# Designing an antibody Fv against ribosomal protein uL22

The target is bacterial large ribosomal subunit protein uL22: MISKAVSKYVRRTPRKVNHVLRTIRGKNVDYAFMLLKTLKQASKDDVSKTLKSAVSNAFEKGFTDSQRIFISQAYSTEGPILKRFKPRAMGRATRRLKRLSHITIILEEKIV

The starting Fv, with each chain numbered sequentially: VH: QVQLQQSGPELVKPGASVKMSCKASGYNFMLLVLGWVKQRTGQGLEWIGEIHPFLDKTYYNEKFKDKATLTADKSSNTAYMQLSSLTSEDSAVYFCARIVSRGGSLFYYWGQGTTVTVSS VL: DIELTQSPASLSASVGETVTITCRASGNINNYLAWYQQKQGKSPQLLVYKASTLADGVPSRFSGSGSGTQYSLKINSLQPEDFGSYYCQHSDYRRPYTFGGGTKLEIK

Modelled complex:
């Protein structure tokens, strides 16, 4: 492991985030950023931010050959559940549960 | 592969400043580490400094700290080097190069060079 | 700062000969030494890194060796395209990066 980044309390469900994370898992960071740029899912922005943090950490340690840096692990876990209300007509409200996520990305260097 | 296209030759007077460019294509500019190297006619190579657009950081050889200023423009995928207070000692070819971490810090891809001539 | 001393400063050789260029570091650089070739009027190109690893596309007639403070670049069976200048560079992640003074390899 050359770097790790965690984004906590992301306002996306783990399932939606994991869908995006699957597309970049195992990819080099250059290709992963290109893939994320083309995706339409809203979760891509949260994943991009976490990947950016992980790559920044690797660069700070001197691992700057991005073609040799790959995403070895990329997963989301359940965070807290927020209770929200959605207003309805005629003064009614319904309770909604909003599940948060924690995103973890781990980078490694590979010999090419 | 990354391609680095440098600006054309400069003829300048002593005491003036010059700003040269290094335009990157074929790769994500933000992920590049771009170094600058000086070569006087018939002489060796000197590392001037490097810029990390991703980290928003620059590093300078102490010898050039008061001579050179490195900047980057993300929107045009272009790095710049400005040399100030030019003297005849600043007449040289200046290369930009991508620095990669591959068994050391290596100057792996080079631009074609920009020739600066300082004359009275 | 690490100082690199290359020798010889110039060298004449014929096609088919084998030549060796040396680079001495003022301190231990732990095999973080690179070699570059620069043809007249062109940019340098990486030949060898980590003392002995050939860069992509470099012919096997080039080889690097050495450790500690003493390093060499060997060119077996010189070809016409091998004439030019050669530079060593320490690459051990410590700034400033420095280059040797160069070796000009000329056709005899």
């Amino acid at each position: 492991m050359i770097s790790k980044a965690v984004s906590k309390y992301v306002r996306r469900t783990p399932r939606k985030v994991n869908h995006v994370l699957r597309t970049i898992r195992g990819k080099n960071v250059d290709y992963a950023f290109m893939l994320l740029k083309t995706l339409k899912q809203a979760s891509k922005d949260d994943v991009s931010k976490t990947l950016k943090s992980a790559v920044s950490n690797a660069f700070e340690k001197g691992f700057t050959d991005s073609q040799r840096i790959f995403i070895s692990q990329a997963y989301s876990t359940e965070g807290p559940i927020l209770k929200r209300f959605k207003p309805r007509a005629m003064g009614r409200a319904t309770r909604r549960l909003k599940r948060l996520s924690h995103i973890t990305i781990i980078l490694e260097e590979k010999i090419v | 592969q990354v391609q680095l296209q440098q600006s054309g030759p400069e003829l300048v007077k002593p005491g003036a400043s010059v700003k040269m460019s290094c335009k990157a294509s074929g790769y994500n500019f933000m992920l590049l580490v771009l170094g600058w190297v000086k070569q006087r006619t018939g002489q060796g190579l000197e590392w001037i400094g490097e810029i990390h657009p991703f980290l928003d950081k620059t590093y300078y050889n102490e010898k050039f700290k008061d001579k050179a200023t490195l900047t980057a423009d993300k929107s045009s995928n272009t790095a710049y080097m400005q040399l100030s207070s030019l003297t005849s000692e600043d007449s040289a070819v200046y290369f930009c190069a991508r620095i990669v971490s591959r068994g050391g810090s290596l100057f792996y891809y080079w631009g074609q060079g920009t020739t600066v001539t300082v004359s009275s | 700062d690490i100082e690199l001393t290359q020798s010889p400063a110039s060298l004449s050789a014929s096609v088919g000969e084998t030549v060796t260029i040396t680079c001495r570091a003022s301190g231990n650089i732990n095999n973080y030494l690179a070699w570059y070739q620069q043809k007249q009027g062109k940019s340098p190109q990486l030949l060898v890194y980590k003392a002995s690893t050939l860069a992509d596309g470099v012919p096997s007639r080039f080889s690097g060796s050495g450790s500690g403070t003493q390093y060499s670049l060997k060119i077996n069976s010189l070809q016409p395209e091998d004439f030019g200048s050669y530079y060593c560079q320490h690459s051990d992640y410590r700034r400033p990066y420095t280059f040797g003074g160069g070796t000009k390899l000329e056709i005899k």

All structures and changes in binding described here are predicted, not measured.

## 1. Heavy S101G

Heavy S101, in CDR-H3, hydrogen-bonds to target T64 and to the backbone of G62 and T64. How would you characterise the binding outcome of S101G?

Result: Improved predicted binding, and this mutant becomes the incumbent, the design to beat. Glycine bonds to target T64 through its backbone, and light Y93 now meets target G62. Removing the side chain probably lets the two loops fit more closely.

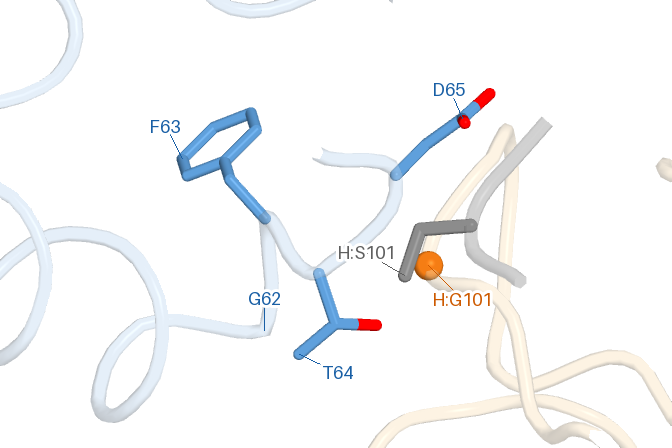
Heavy S101G near target G62, F63, T64 and D65, with the old side chain gray, the new one orange and target residues blue. The close-ups each come from a single predicted structure, whose polar contacts are dashed; some don't hold up in repeat predictions, and the text doesn't count them.

## 2. Heavy L55K and G101Q

Heavy L55, in CDR-H2, rests against target S56, F59 and E60, while heavy G101 bonds to target T64. Are L55K and G101Q together likely to hurt the interaction?

Result: Yes, they are predicted to hurt it badly, and the incumbent stays. No reliable bound arrangement emerges, so there are no contacts to interpret, and this mutant cannot separate the two mutations.

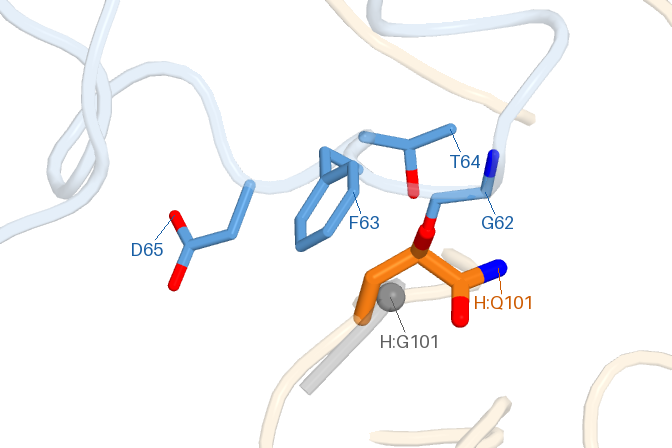
Heavy G101Q with target G62, F63, T64 and D65.

## 3. Heavy G101Q

Heavy G101 engages target T64 using only its backbone. What's the binding verdict on G101Q alone?

Result: Unfavorable, with weaker predicted binding, so glycine stays. Glutamine lies against target G62 and T64, but the backbone hydrogen bond disappears, as does the contact between light Y93 and target G62. A side chain here seems to act as a wedge.

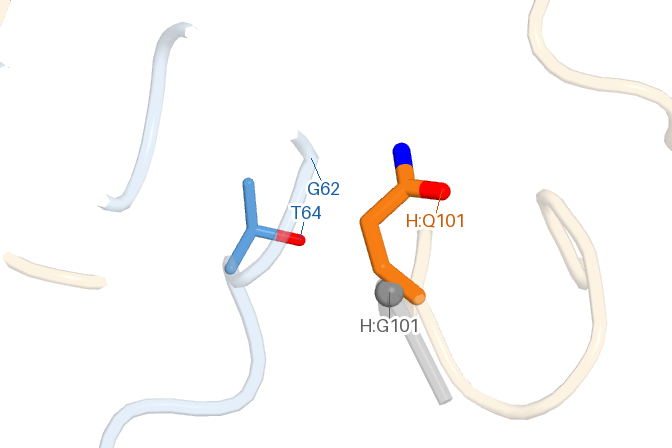
Heavy G101Q beside target G62 and T64.

## 4. Heavy L31F

Heavy L31, in CDR-H1, touches target D30, F59 and S66. What binding outcome do you expect from L31F relative to the incumbent?

Result: Binding is predicted to improve, and L31F is carried forward. Phenylalanine keeps those neighbors and also reaches target F33. Its broad ring plausibly fills the hydrophobic patch around target F33 and F59 better than leucine does.

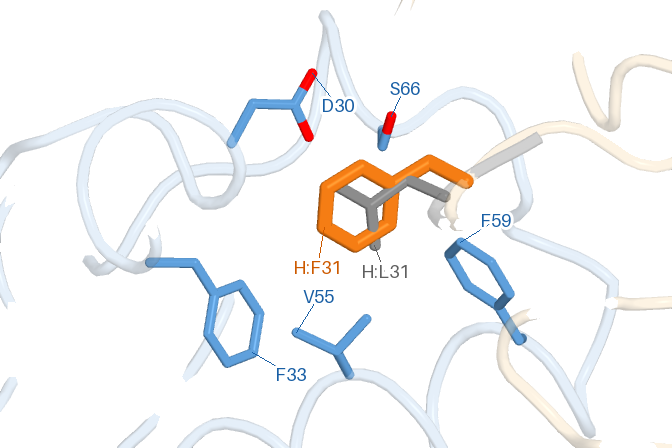
Heavy L31F among target D30, F33, V55, F59 and S66.

## 5. Heavy Y27S and L55S

Heavy Y27, in CDR-H1, hydrogen-bonds to target D30, S66 and the backbone of Q67, and leans on Q67. Heavy L55 covers target S56, F59 and E60. Tighter or looser binding after Y27S with L55S?

Result: Looser, by prediction, and neither is kept. Heavy S27 makes no lasting contact and heavy S55 only grazes target S56, although heavy H52 now meets target F59. The small serines probably leave too much surface uncovered, but their separate effects are unknown.

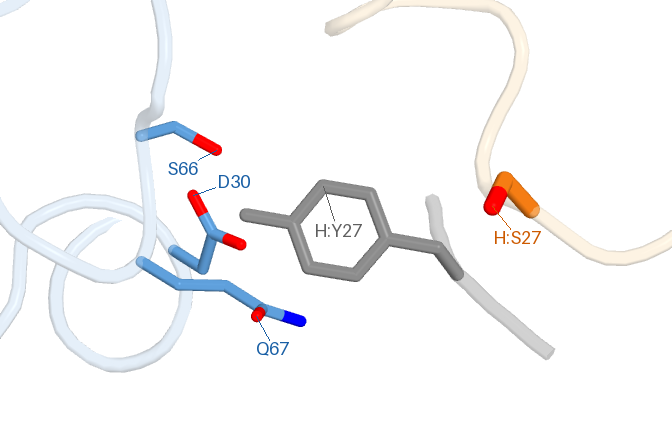
Heavy Y27S with target D30, S66 and Q67.

## 6. Heavy L55K

Heavy L55 lies along a target helix, touching S56, F59 and the acidic E60. How would you characterise the binding outcome of L55K alone?

Result: Greatly impaired predicted binding, so leucine stays. Lysine forms a salt bridge with target E60, but leucine's packing is gone, and heavy Y27 loses its bond to target D30. An added charge pair apparently cannot replace nonpolar cover over target F59.

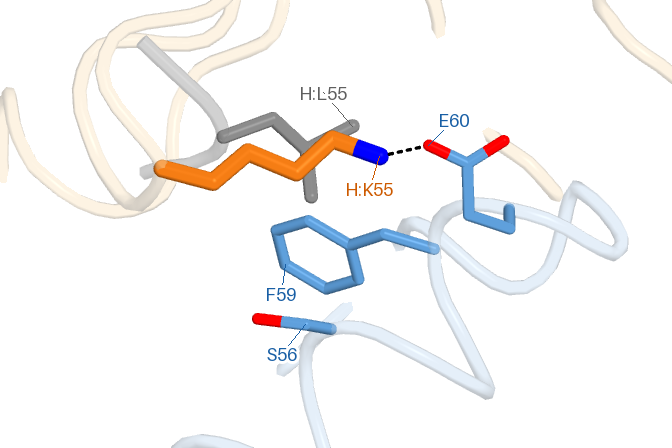
Heavy L55K beside target S56, F59 and E60.

## 7. Heavy R102K and light Y93L

Heavy R102, in CDR-H3, forms a salt bridge with target D65 and lies against target R68 despite their like charges. Light Y93, in CDR-L3, touches target G62. Are heavy R102K and light Y93L likely to hurt the interaction?

Result: Yes, the prediction is weaker binding, and both are dropped. Lysine loses the salt bridge yet remains against target R68. Light L93 touches target K61 and G62, and heavy Y27 loses its bond to target D30. Uncompensated repulsion may contribute, though neither mutation is isolated.

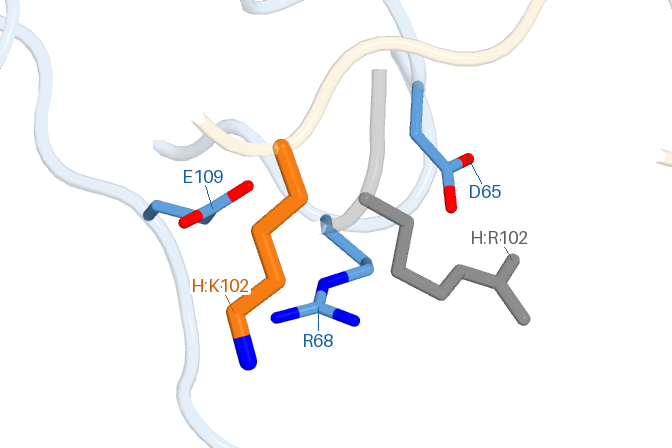
Heavy R102K near target D65, R68 and E109.

## 8. Heavy H52N

Heavy H52, in CDR-H2, has no consistent contact with the target in the incumbent. What's the binding verdict on H52N?

Result: Favorable, with stronger predicted binding, and H52N joins the incumbent. Asparagine only brushes target F59, which hardly explains the gain. A smaller residue may help neighboring side chains settle.

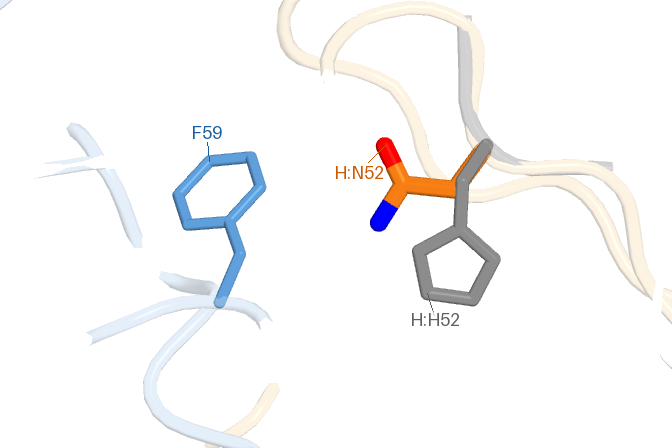
Heavy H52N beside target F59.

## 9. Heavy F31L and G101T

Heavy F31 sits against target D30, F33, F59 and S66, and heavy G101 makes its backbone bond to target T64. What binding outcome do you expect from F31L with G101T?

Result: Predicted binding falls far below the incumbent's, and neither is kept. Leucine retains the same partners, threonine adds hydrogen bonds to the target backbone at G62 and T64, and heavy R98 bonds to target S66. However, heavy Y27 releases target D30 and light Y93 leaves target G62. A poorer fill at heavy 31, crowding at heavy 101, or both may outweigh the new bonds.

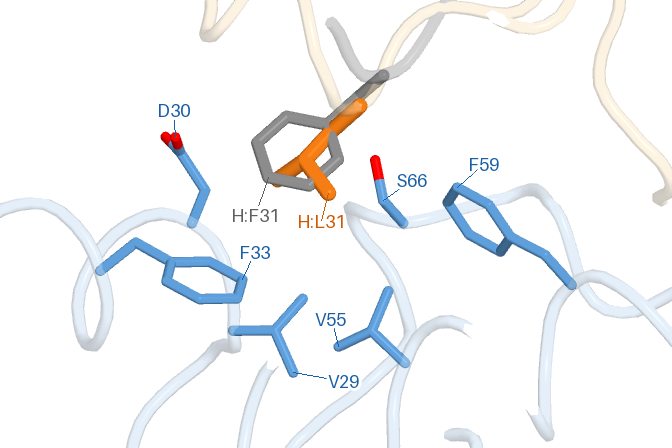
Heavy F31L among target V29, D30, F33, V55, F59 and S66.

## 10. Heavy R102T

Heavy R102 pairs with target D65 and runs alongside target R68. Tighter or looser binding after R102T?

Result: Looser in the prediction, so arginine stays. Threonine only skims target D65, R68 and E109. It removes the repulsion between like charges, but seems too short to replace either the salt bridge or the packing.

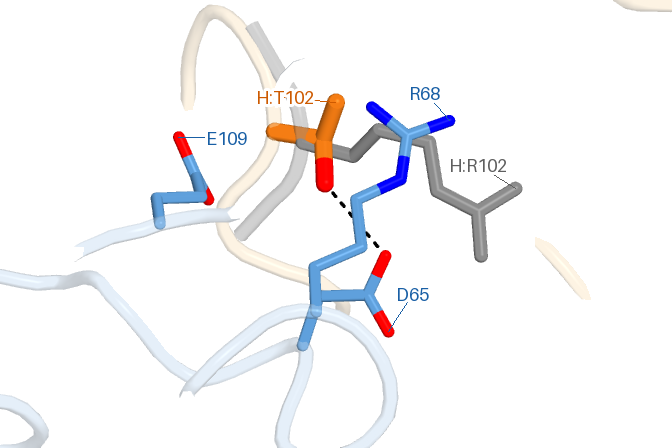
Heavy R102T with target D65, R68 and E109.

## 11. Heavy P53Q and light R94K

Neither heavy P53, in CDR-H2, nor light R94, in CDR-L3, holds a stable contact with the target. How would you characterise the binding outcome of heavy P53Q with light R94K?

Result: Improved predicted binding, and both are carried forward. Neither new residue engages the target steadily, and heavy Y27 loses its bond to target D30. The contacts do not explain the gain, and neither mutation can take individual credit.

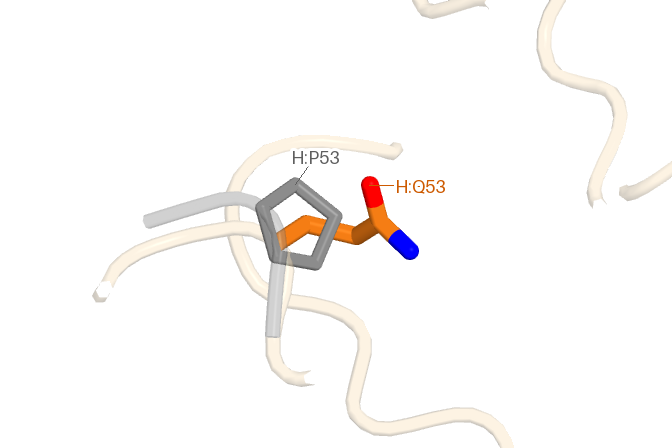
Heavy P53Q, with no target residue close enough to be drawn.

## 12. Heavy L55D

Heavy L55 presents a nonpolar surface to target S56, F59 and E60. Is L55D likely to hurt the interaction?

Result: Yes, the predicted loss is large, and the incumbent stands. Aspartate hydrogen-bonds to target S56 but gives up the packing, and its charge may repel target E60. Since lysine also fares badly here, lost hydrophobic contact is the likelier shared cause.

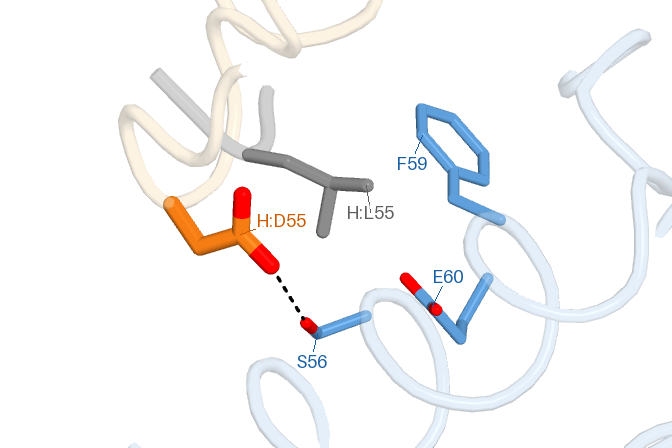
Heavy L55D beside target S56, F59 and E60.

## 13. Heavy F31L

The ring of heavy F31 spans target D30, F33, F59 and S66. What's the binding verdict on F31L alone?

Result: Very unfavorable, with much weaker predicted binding, so phenylalanine stays. Leucine touches only target D30, and the return of heavy Y27's bond to that residue does not compensate. Together with mutant 4, this suggests that the aromatic patch suits a large ring.

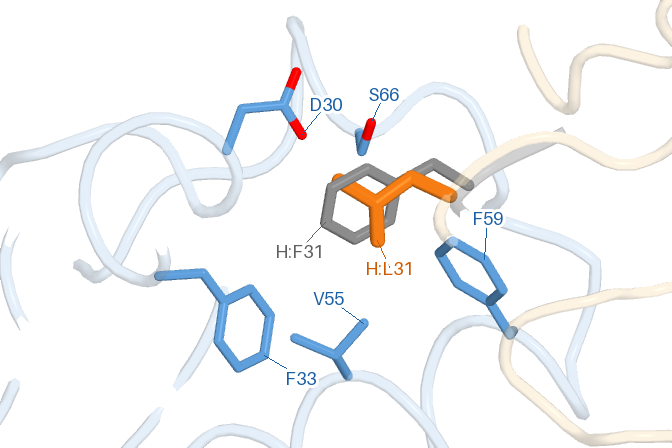
Heavy F31L with target D30, F33, V55, F59 and S66.

## 14. Heavy G101L

Heavy G101 brings the CDR-H3 backbone within hydrogen-bonding distance of target T64. What binding outcome do you expect from G101L relative to the incumbent?

Result: Binding is predicted to be severely impaired, and glycine remains. The complex cannot be modelled reliably, so the new contacts are unknown. Lack of room is a reasonable inference, consistent with the designs carrying serine, glutamine or threonine here.

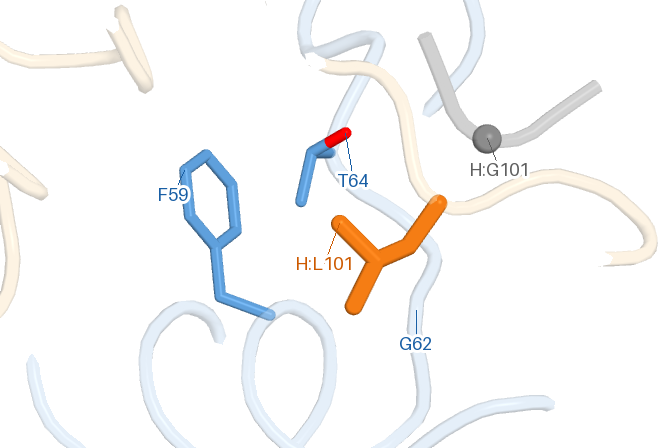
Heavy G101L near target F59, G62 and T64.

## 15. Heavy V100Y

Heavy V100, in CDR-H3, rests against target D65. Tighter or looser binding after V100Y?

Result: Looser, as computed, so valine stays. Tyrosine touches target D65 and hydrogen-bonds to it, while heavy R98 replaces heavy R102 as its salt-bridge partner. The bulky ring may rearrange the loop at a cost that the new bond does not repay.

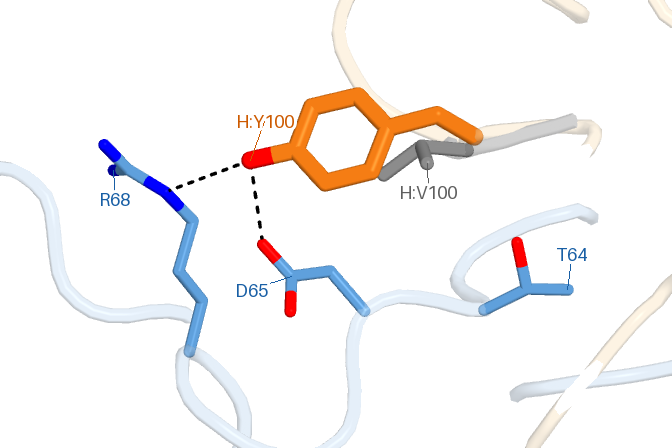
Heavy V100Y with target T64, D65 and R68.

## 16. Heavy Y27L

In the incumbent, heavy Y27 hydrogen-bonds to target S66 and leans on target Q67. How would you characterise the binding outcome of Y27L?

Result: Essentially unchanged predicted binding, and the incumbent is retained. Leucine makes no persistent contact with the target, which suggests that tyrosine's remaining interactions contribute little in this design.

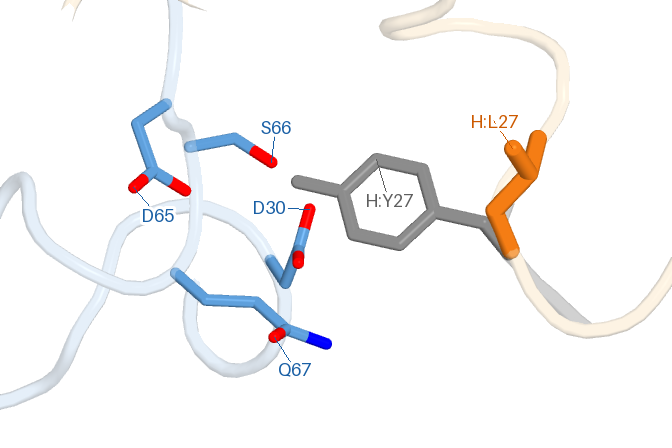
Heavy Y27L near target D30, D65, S66 and Q67.

## 17. Heavy R102Y

Heavy R102 bridges to target D65 while pressing against the positively charged target R68. Is R102Y likely to hurt the interaction?

Result: No, predicted binding stays about the same, and the incumbent keeps arginine. Tyrosine lies against target R68 and E109, and heavy G101 gains a backbone-to-backbone hydrogen bond with target T64. These contacts, along with relief from charge repulsion, plausibly offset the lost salt bridge.

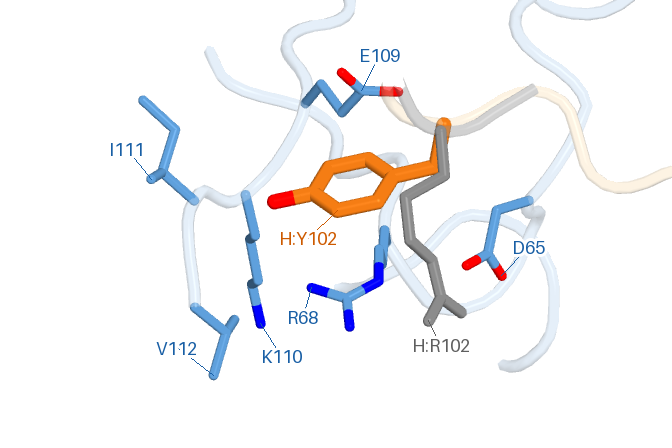
Heavy R102Y among target D65, R68, E109, K110, I111 and V112.

## What this target wants from a binder

The best design is mutant 11, which carries heavy L31F, H52N, P53Q and S101G with light R94K. It is predicted to bind far better than the starting Fv, and its interface is modelled with confidence.

Its sequence: VH: QVQLQQSGPELVKPGASVKMSCKASGYNFMFLVLGWVKQRTGQGLEWIGEINQFLDKTYYNEKFKDKATLTADKSSNTAYMQLSSLTSEDSAVYFCARIVGRGGSLFYYWGQGTTVTVSS VL: DIELTQSPASLSASVGETVTITCRASGNINNYLAWYQQKQGKSPQLLVYKASTLADGVPSRFSGSGSGTQYSLKINSLQPEDFGSYYCQHSDYKRPYTFGGGTKLEIK

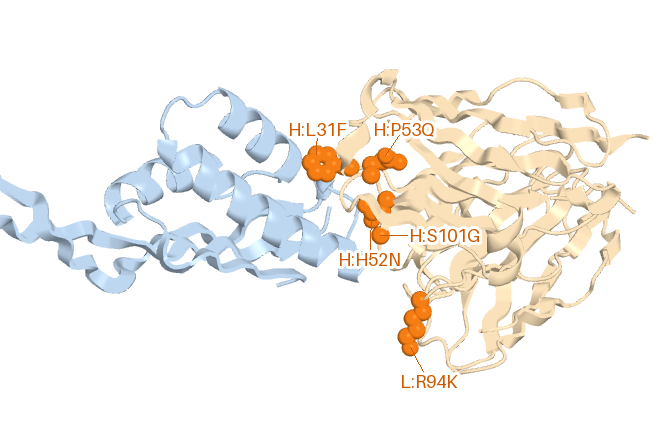
The final complex, with the target pale blue, the binder pale orange and side chains that differ from the start as orange spheres.

The predictions favor hydrophobic cover over target F33 and F59, supplied by an aromatic ring at heavy 31 and leucine at heavy 55. Heavy F54 shares this patch, heavy K57 pairs with target E60 and heavy V33 touches target T64, although no mutant tests these residues.

Against the target loop from G62 to D65, they favor glycine at heavy 101, with light Y93 resting nearby, and compact valine over tyrosine at heavy 100. Heavy 102 appears to need a large side chain with substantial contacts, and arginine and tyrosine serve about equally. Heavy 27 tolerates leucine. Heavy N52 and the pair of heavy Q53 and light K94 are favored for reasons the contacts leave unclear.

The predictions argue against a charge at heavy 55, a side chain at heavy 101, a return to leucine at heavy 31 and a short residue such as threonine at heavy 102. On this surface, a new hydrogen bond or salt bridge is not expected to make up for lost hydrophobic packing or a crowded loop.